The target is a bacterial protein of the phytanoyl-CoA dioxygenase family. Its binding site is made almost entirely of loops, and the design facing it is a 76-residue minibinder with three helices.

Target sequence: MPNNEEFQERVVRHERPTHHHLFLIAPDGSMLALDDDGGLALSDEGDDRVIWDRTPGGVRHVATATEVAGNFDADTFTVRMGSEDVAFWLAHGPEKLPSAYLEHLKREGWVCLTCLLTPEIVDGLQRVACTDDYEHLEPDTDSPRVCQHSAVGQAISEPISLWLIRQYIGTRDLHLGHPPNPTSLPPYDGKRRVQGWHADIPYIPSVGGHPVAARDGPIKAVQRNVCVSDFTKQNGATAYKLGSHRTETNPPPEWNPARNGADPVTRPYSGPEADVVEAPAGSIVLYDARTWHRAGFNQTKHRRGAMLMSFQAADVVPKRDTRPACKRLHESGVYHELDCRQQREITELLMNQPDAA

Starting binder sequence: SLEDQIVELAYQIYQTAFDGGLSEDEKAEIVRALAKEFGKAVKKFKKKGMTKKDAKNVKELTKFVKHLKSEVIPDD

The predicted pose of the binder on its target:
Amino acid sequence: MPNNEEFQERVVRHERPTHHHLFLIAPDGSMLALDDDGGLALSDEGDDRVIWDRTPGGVRHVATATEVAGNFDADTFTVRMGSEDVAFWLAHGPEKLPSAYLEHLKREGWVCLTCLLTPEIVDGLQRVACTDDYEHLEPDTDSPRVCQHSAVGQAISEPISLWLIRQYIGTRDLHLGHPPNPTSLPPYDGKRRVQGWHADIPYIPSVGGHPVAARDGPIKAVQRNVCVSDFTKQNGATAYKLGSHRTETNPPPEWNPARNGADPVTRPYSGPEADVVEAPAGSIVLYDARTWHRAGFNQTKHRRGAMLMSFQAADVVPKRDTRPACKRLHESGVYHELDCRQQREITELLMNQPDAA
Amino acid sequence: SLEDQIVELAYQIYQTAFDGGLSEDEKAEIVRALAKEFGKAVKKFKKKGMTKKDAKNVKELTKFVKHLKSEVIPDD
């Protein structure tokens, strides 16, 4: 057995925030900004120009305290820009700048957007996953999950995480790699085999000039894990190896003794300098598809809900065809519970798959 | 080419090993078949001749495939 020092996990705990700033989302996913000269503009920078707080008569720019008058109507805010009134969708954002989260993702290969989903969305996801207050239910496997509750489409279309994914990959032209599936990690039964350390896009050395997958080319995918339940070390929260997305190696085989080793239960997060990422329900963890990660063991008596998604660049062939689920969604009453921005986003993500080669 | 085949087979073995839609028996069966084809392609490339860089990289890929097999193919 490796000694205690070589395999100690670090726990990175994210606390539920006390305040969410307001972000104003344009149809193209850019954000309303206050320029240095006091004018209104659209920005893709994710800096302190795009962060607002709601006021009775409009919004207040957080960094400058400048107030801008406008009208709220359900999920939108309308403001005069030049000669036209322009409507923006409302998003509750994280405590830090979106650009700071983007830099963290670039540097570390993962980032946590704490409690970005509302309690109402979380509740709907827990119903579909049959976790938390809904542990008495059985999952419905006969219909696409996106058709079972509007929370699935709402979570997929969350605008701050989509902005991050698009900025990180460098394109708006994305699709999902498989249909959305709120699901659960059951209590560990002592015998189920557990997937060890891996990347979703591994390092593969070049042979005879054949292009190396993922390491030498454009960023191809970002994985998104929604915390449907609270994620804790005890219920098997995911661990990540910092900076591994930039290495030309794969996890050392000795980090994964579990398949043929004696101790998968006693050393669930084998590997030096790995972070176990704890976060409350409603948090969204983004990670580069090349980042080394593994699931832990759920040592509680309760199922732990999660929704993992793969957001892929236009030329990546997905594992599963998502277009039938989109057709089912369009025919469902659930689709009409989504707002028009959400309808557009989920439709594009499900339908924008490449043709088979 | 043999070079393309070697890299592609290693990637397919990886994708199979981590495919959540496959049973453990399906993973083991498919990985055994792909690993056999990987070994055949590597033998052909060795016979054809390798640069020092390709030999190093093929050695790394072979270790990678061996590890993936151990993840999905049960011990007897």

The core of the site runs from Q195 to H210 and offers both exposed backbone and the nonpolar side chains of P202, I204, P205 and V207. Around it lie the basic residues R193, R259, K319 and R320. Throughout, residues numbered 76 or below are the binder's, and those with higher numbers are the target's.

Nothing here is measured: all structures and binding effects are computational predictions. Each round makes one substitution in the reference, the best design so far, which at first is the starting binder.

## Round 1: L61W

Does the L61W variant gain or lose affinity for the target?

Result: It is predicted to lose a great deal of affinity. In the reference, L61 on helix 3 rests against the target's P205. With tryptophan there, the binder cannot be placed reliably, which suggests that a space suited to leucine cannot take the much larger indole ring. L61 stays.

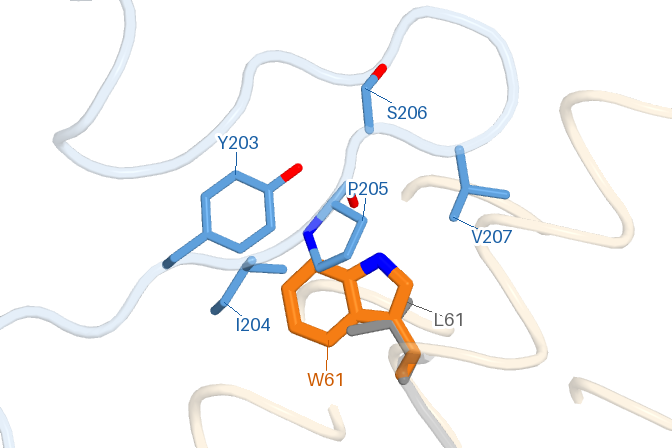
L61W, laid onto the earlier design's pose near target residues Y203 to V207, with the old side chain gray, the new one orange and the target's residues blue. These views use one predicted model apiece and draw its polar contacts as dashes; the text counts only contacts that most of the models share.

## Round 2: V72W

What effect does V72W have on binding?

Result: A neutral one, with predicted binding about the same. V72 on helix 3 only grazes the target's R259, while tryptophan lies against R193. An aromatic ring can pair well with arginine, but this contact brings no evident benefit, and the reference is unchanged.

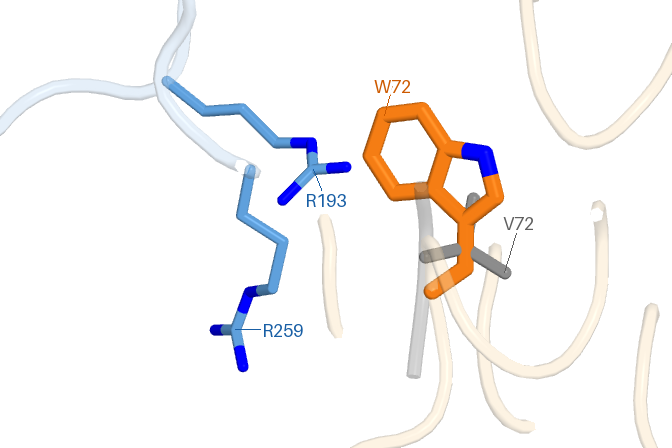
V72W with target residues R193 and R259.

## Round 3: H67F

Is this binder improved by H67F?

Result: It appears not; modelled binding hardly changes. Histidine and phenylalanine at this helix 3 position both sit against the target's P253, so either flat ring seems an adequate partner for the proline. Elsewhere, the binder's F64 loses touch with P202. The substitution is not kept.

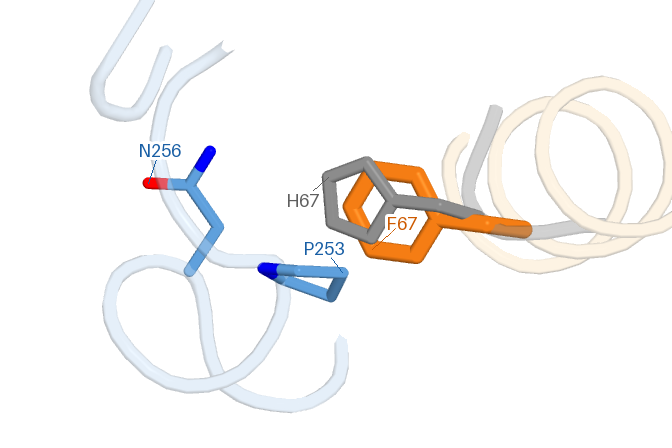
H67F with target residues P253 and N256.

## Round 4: V7M

Is the V7M variant a stronger binder?

Result: Yes, it is computed to be stronger. V7 on helix 1 meets the target's I204 and V207, and methionine keeps these partners while also reaching S206 and H210. Its longer, flexible, nonpolar side chain probably follows the loop's surface more fully.

The binder's E24 also gains a salt bridge with R193, while F64 loses its contact with P202, so the effect may not be wholly local. The V7M variant becomes the reference.

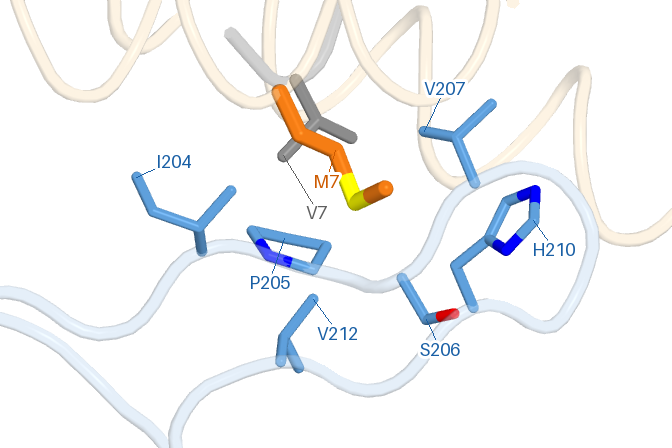
V7M with target residues including I204, S206, V207 and H210.

## Round 5: D19Y

Is the D19Y variant predicted to bind the target more strongly?

Result: No, it is predicted to bind more weakly. D19, in the loop after helix 1, forms a salt bridge with the target's R320. Tyrosine has no charge to offer and leans on K319 instead, apparently a poor exchange for the ion pair. D19 is retained.

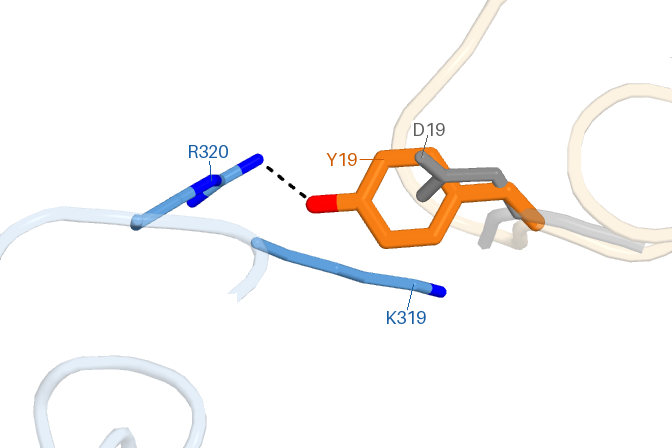
D19Y with target residues K319 and R320.

## Round 6: Y14M

Does Y14M raise or lower affinity for the target?

Result: It lowers predicted affinity sharply. Y14 on helix 1 lies against the target's H198, A199 and P202 and hydrogen-bonds to the backbone of A199. The methionine variant yields no trustworthy bound structure. Methionine can supply nonpolar surface but cannot donate a side-chain hydrogen bond, so losing the link to A199 is a plausible cause. The reference stands.

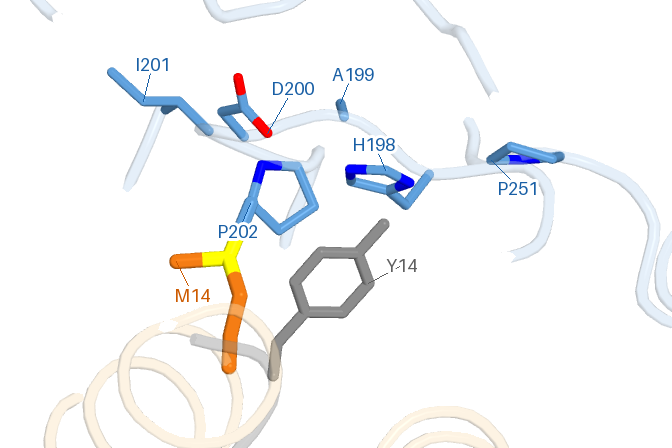
Y14M with target residues including H198, A199 and P202.

## Round 7: E71L

How does E71L affect binding to the target?

Result: Favourably: predicted binding improves. In the reference, E71 on helix 3 hydrogen-bonds to the target's R193 through its own backbone, and leucine does the same. The contacts therefore do not explain the gain. E71L is carried forward alongside V7M.

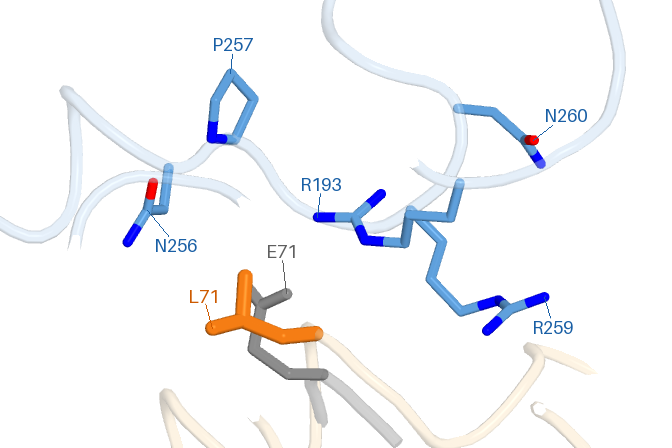
E71L with target residues including R193, N256 and R259.

## Round 8: F64Y

Does F64Y improve this binder?

Result: It appears not; computed binding stays level. F64 on helix 3 touches the target's I204 and N250 in the reference. Tyrosine, with its added hydroxyl, keeps N250 and hydrogen-bonds to the backbone of P251, but gives up I204. The polar gain and nonpolar loss may cancel. F64 stays.

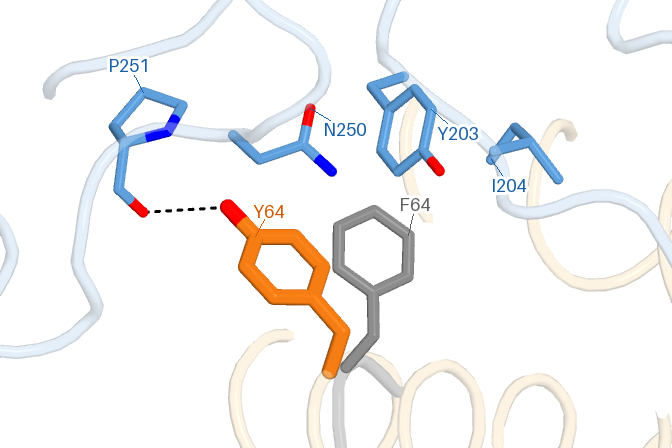
F64Y with target residues Y203, I204, N250 and P251.

## Round 9: D4Y

Does D4Y make a stronger binder?

Result: No, it is expected to bind about as well. D4 on helix 1 hydrogen-bonds to the target's H210. Tyrosine rests against that histidine instead, and the binder's S1 picks up a hydrogen bond to it. H210 seems about equally well served by either arrangement, and the reference is unchanged.

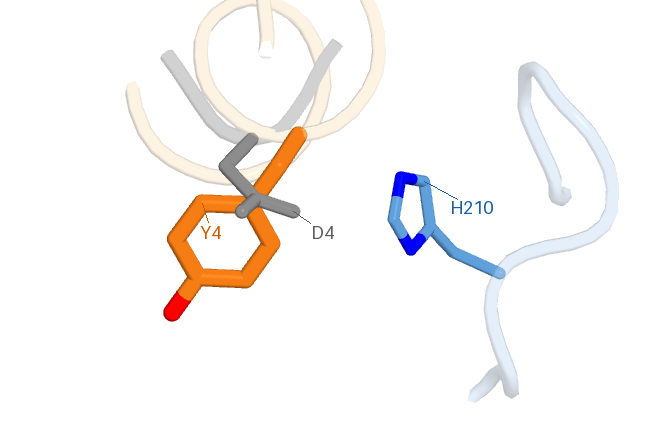
D4Y with target residue H210.

## Round 10: D19E

Is the D19E variant predicted to bind more strongly?

Result: No, its predicted binding is weaker. Glutamate keeps the negative charge but is one methylene longer, and the salt bridge from this loop position moves from the target's R320 to K319. The binder's Q15 also loses a hydrogen bond to the backbone of D200.

Together with D19Y, this suggests that charge alone is not enough, and that aspartate's shorter reach suits the pairing with R320. D19 stays.

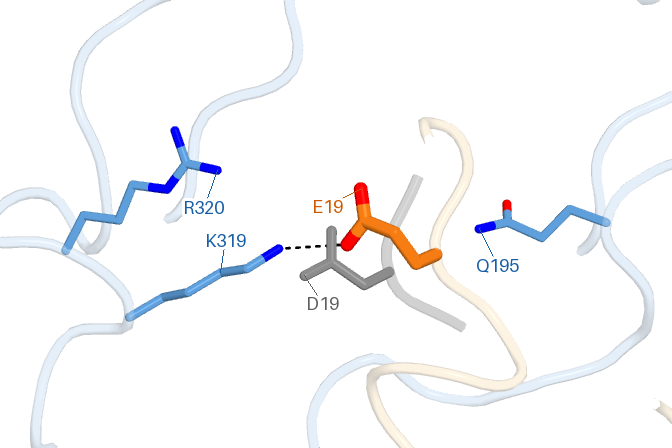
D19E with target residues Q195, K319 and R320.

## Round 11: Y14N

Does the Y14N variant gain or lose affinity?

Result: It gains predicted affinity. Asparagine gives up tyrosine's packing against the target's H198 and A199, where present, yet preserves the hydrogen bond to the A199 backbone and the contact with P202. On helix 3, the binder's F64 regains its own contact with P202.

Set beside Y14M, this implies that the hydrogen bond matters more than the ring, and a compact amide may let the binder settle more closely. Y14N joins V7M and E71L in the reference.

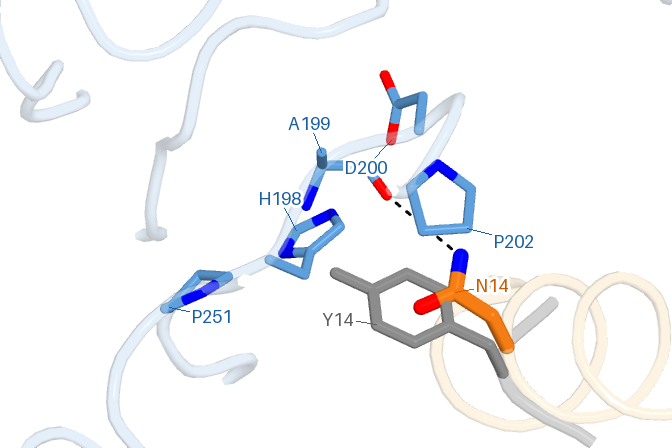
Y14N with target residues including H198, A199 and P202.

## Round 12: F18A

What is the effect of F18A on binding?

Result: Strongly unfavourable: modelled binding suffers badly. F18, at the end of helix 1, lies against the target's Q195 and H198, and its backbone hydrogen-bonds to Q195. Alanine only brushes Q195, H198 and D200, and a salt bridge between the binder's E24 and R259 disappears too. A methyl group probably leaves this end of the helix without the support that the ring provides. F18 is retained.

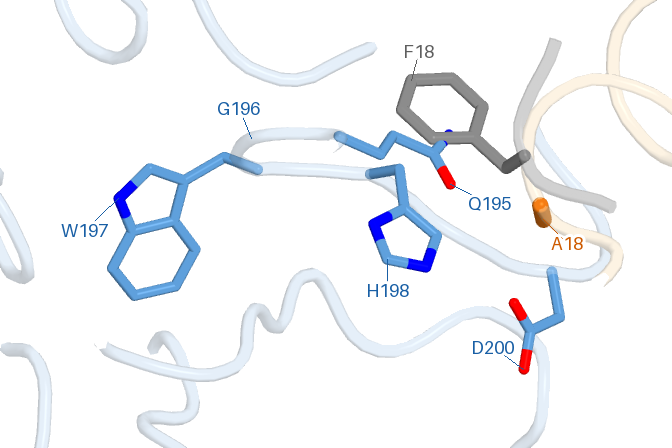
F18A with target residues including Q195, H198 and D200.

## Round 13: Q15N

Is this binder improved by Q15N?

Result: It appears not; predicted binding is much the same. Q15 on helix 1 hydrogen-bonds to the backbone of the target's D200, which the shorter asparagine scarcely reaches. That bond seems to contribute little by itself, perhaps because water can replace it. The reference keeps Q15.

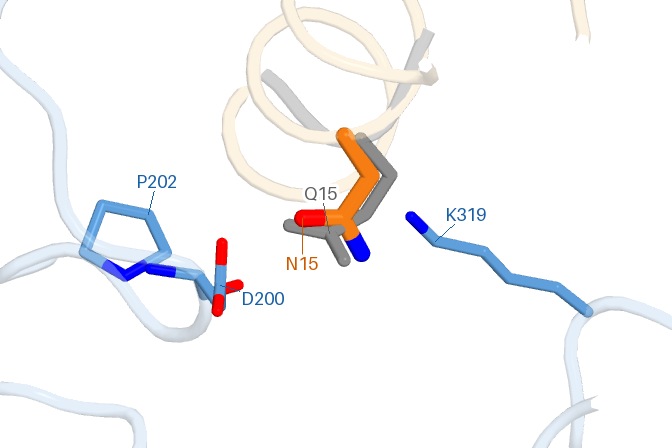
Q15N with target residues D200, P202 and K319.

## Round 14: N14R

Is the N14R variant a stronger binder?

Result: No, it is computed to be far weaker. N14 hydrogen-bonds to the target's A199 backbone and touches P202, whereas the arginine variant has no dependable placement. Arginine can donate hydrogen bonds, but its long, charged side chain probably cannot be accommodated here. Tyrosine and asparagine, the residues that fare better at this position, are both uncharged donors. N14 stays.

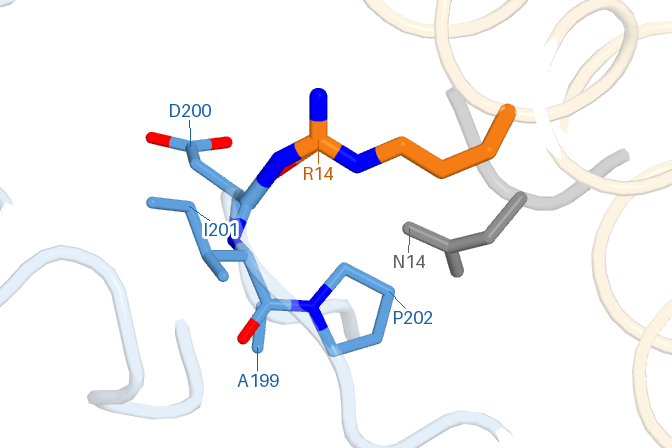
N14R with target residues A199, D200, I201 and P202.

## Round 15: D19W

Is the D19W variant predicted to bind the target more strongly?

Result: No, it is predicted to bind far more weakly. Tryptophan cannot form aspartate's salt bridge with the target's R320, and no convincing bound arrangement emerges. Tyrosine and glutamate also give up that pairing, so the steeper fall here may reflect the added difficulty of fitting a bulky indole into the loop. D19 is kept.

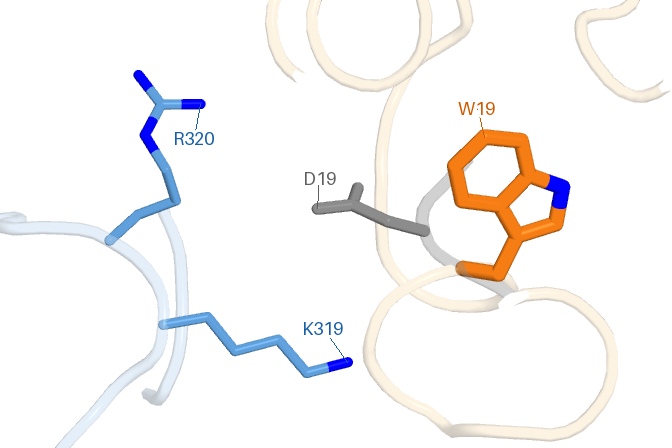
D19W with target residues K319 and R320.

## Round 16: V72I

How does V72I affect binding?

Result: The effect is neutral, with predicted binding essentially unaltered. Valine skims the target's R259, and the slightly larger isoleucine skims R193. Elsewhere, the binder's D4 comes to rest on H210 and E24 loses its salt bridge with R259. As with V72W, this helix 3 position appears peripheral, and the reference is unchanged.

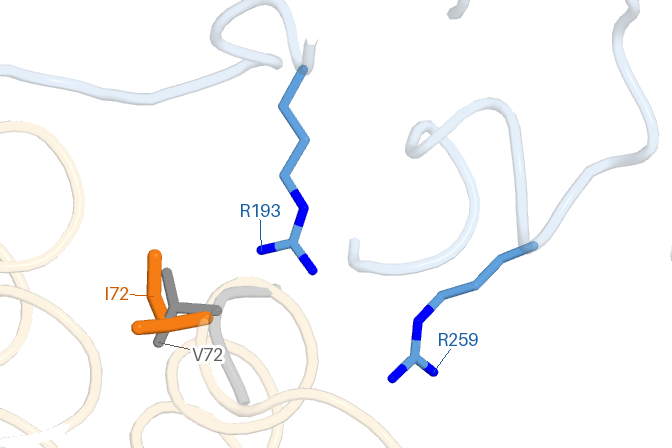
V72I with target residues R193 and R259.

## The final design

The best design in the series is V7M+Y14N+E71L. It is predicted to bind far better than the starting binder, and its interface is modelled with confidence.

Final binder sequence: SLEDQIMELAYQINQTAFDGGLSEDEKAEIVRALAKEFGKAVKKFKKKGMTKKDAKNVKELTKFVKHLKSLVIPDD

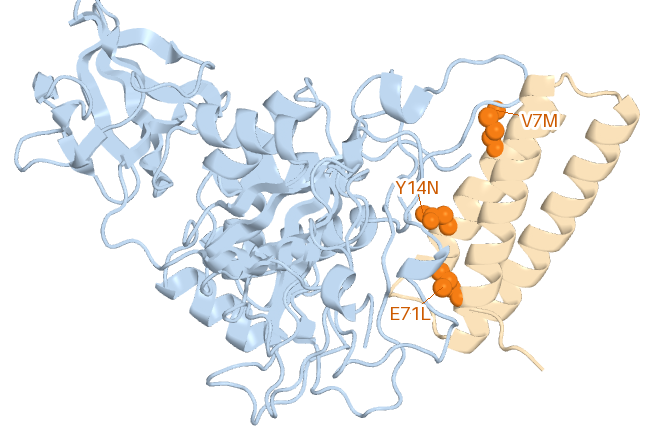
The whole final complex, with the target pale blue, the binder pale orange and the side chains changed by V7M+Y14N+E71L as orange spheres.

## What this target wants from a binder

The predictions favour nonpolar cover for the target's loop from P202 to V207. Methionine does better than valine at binder position 7, and leucine far better than tryptophan at position 61. The binder's Y11, F45, V58 and F64 add to this surface, while D54 and N57 hydrogen-bond to the backbone of G208 and S206. Of these supporting residues, only F64 is varied here.

Along helix 1 and the loop after it, the predictions favour an uncharged hydrogen-bond donor at position 14 for the A199 backbone, with asparagine the best of those tried. They also favour phenylalanine at position 18 against Q195 and H198, and aspartate at position 19 paired with R320. On helix 3, leucine is preferred to glutamate at position 71 for reasons the contacts do not reveal. Positions 4, 15, 64, 67 and 72 tolerate the substitutions tried without predicted gain.

On these predictions, the changes to avoid are tryptophan's bulk at position 61, methionine or arginine at 14, trimming F18 to alanine, and replacing D19, even with the similarly charged glutamate.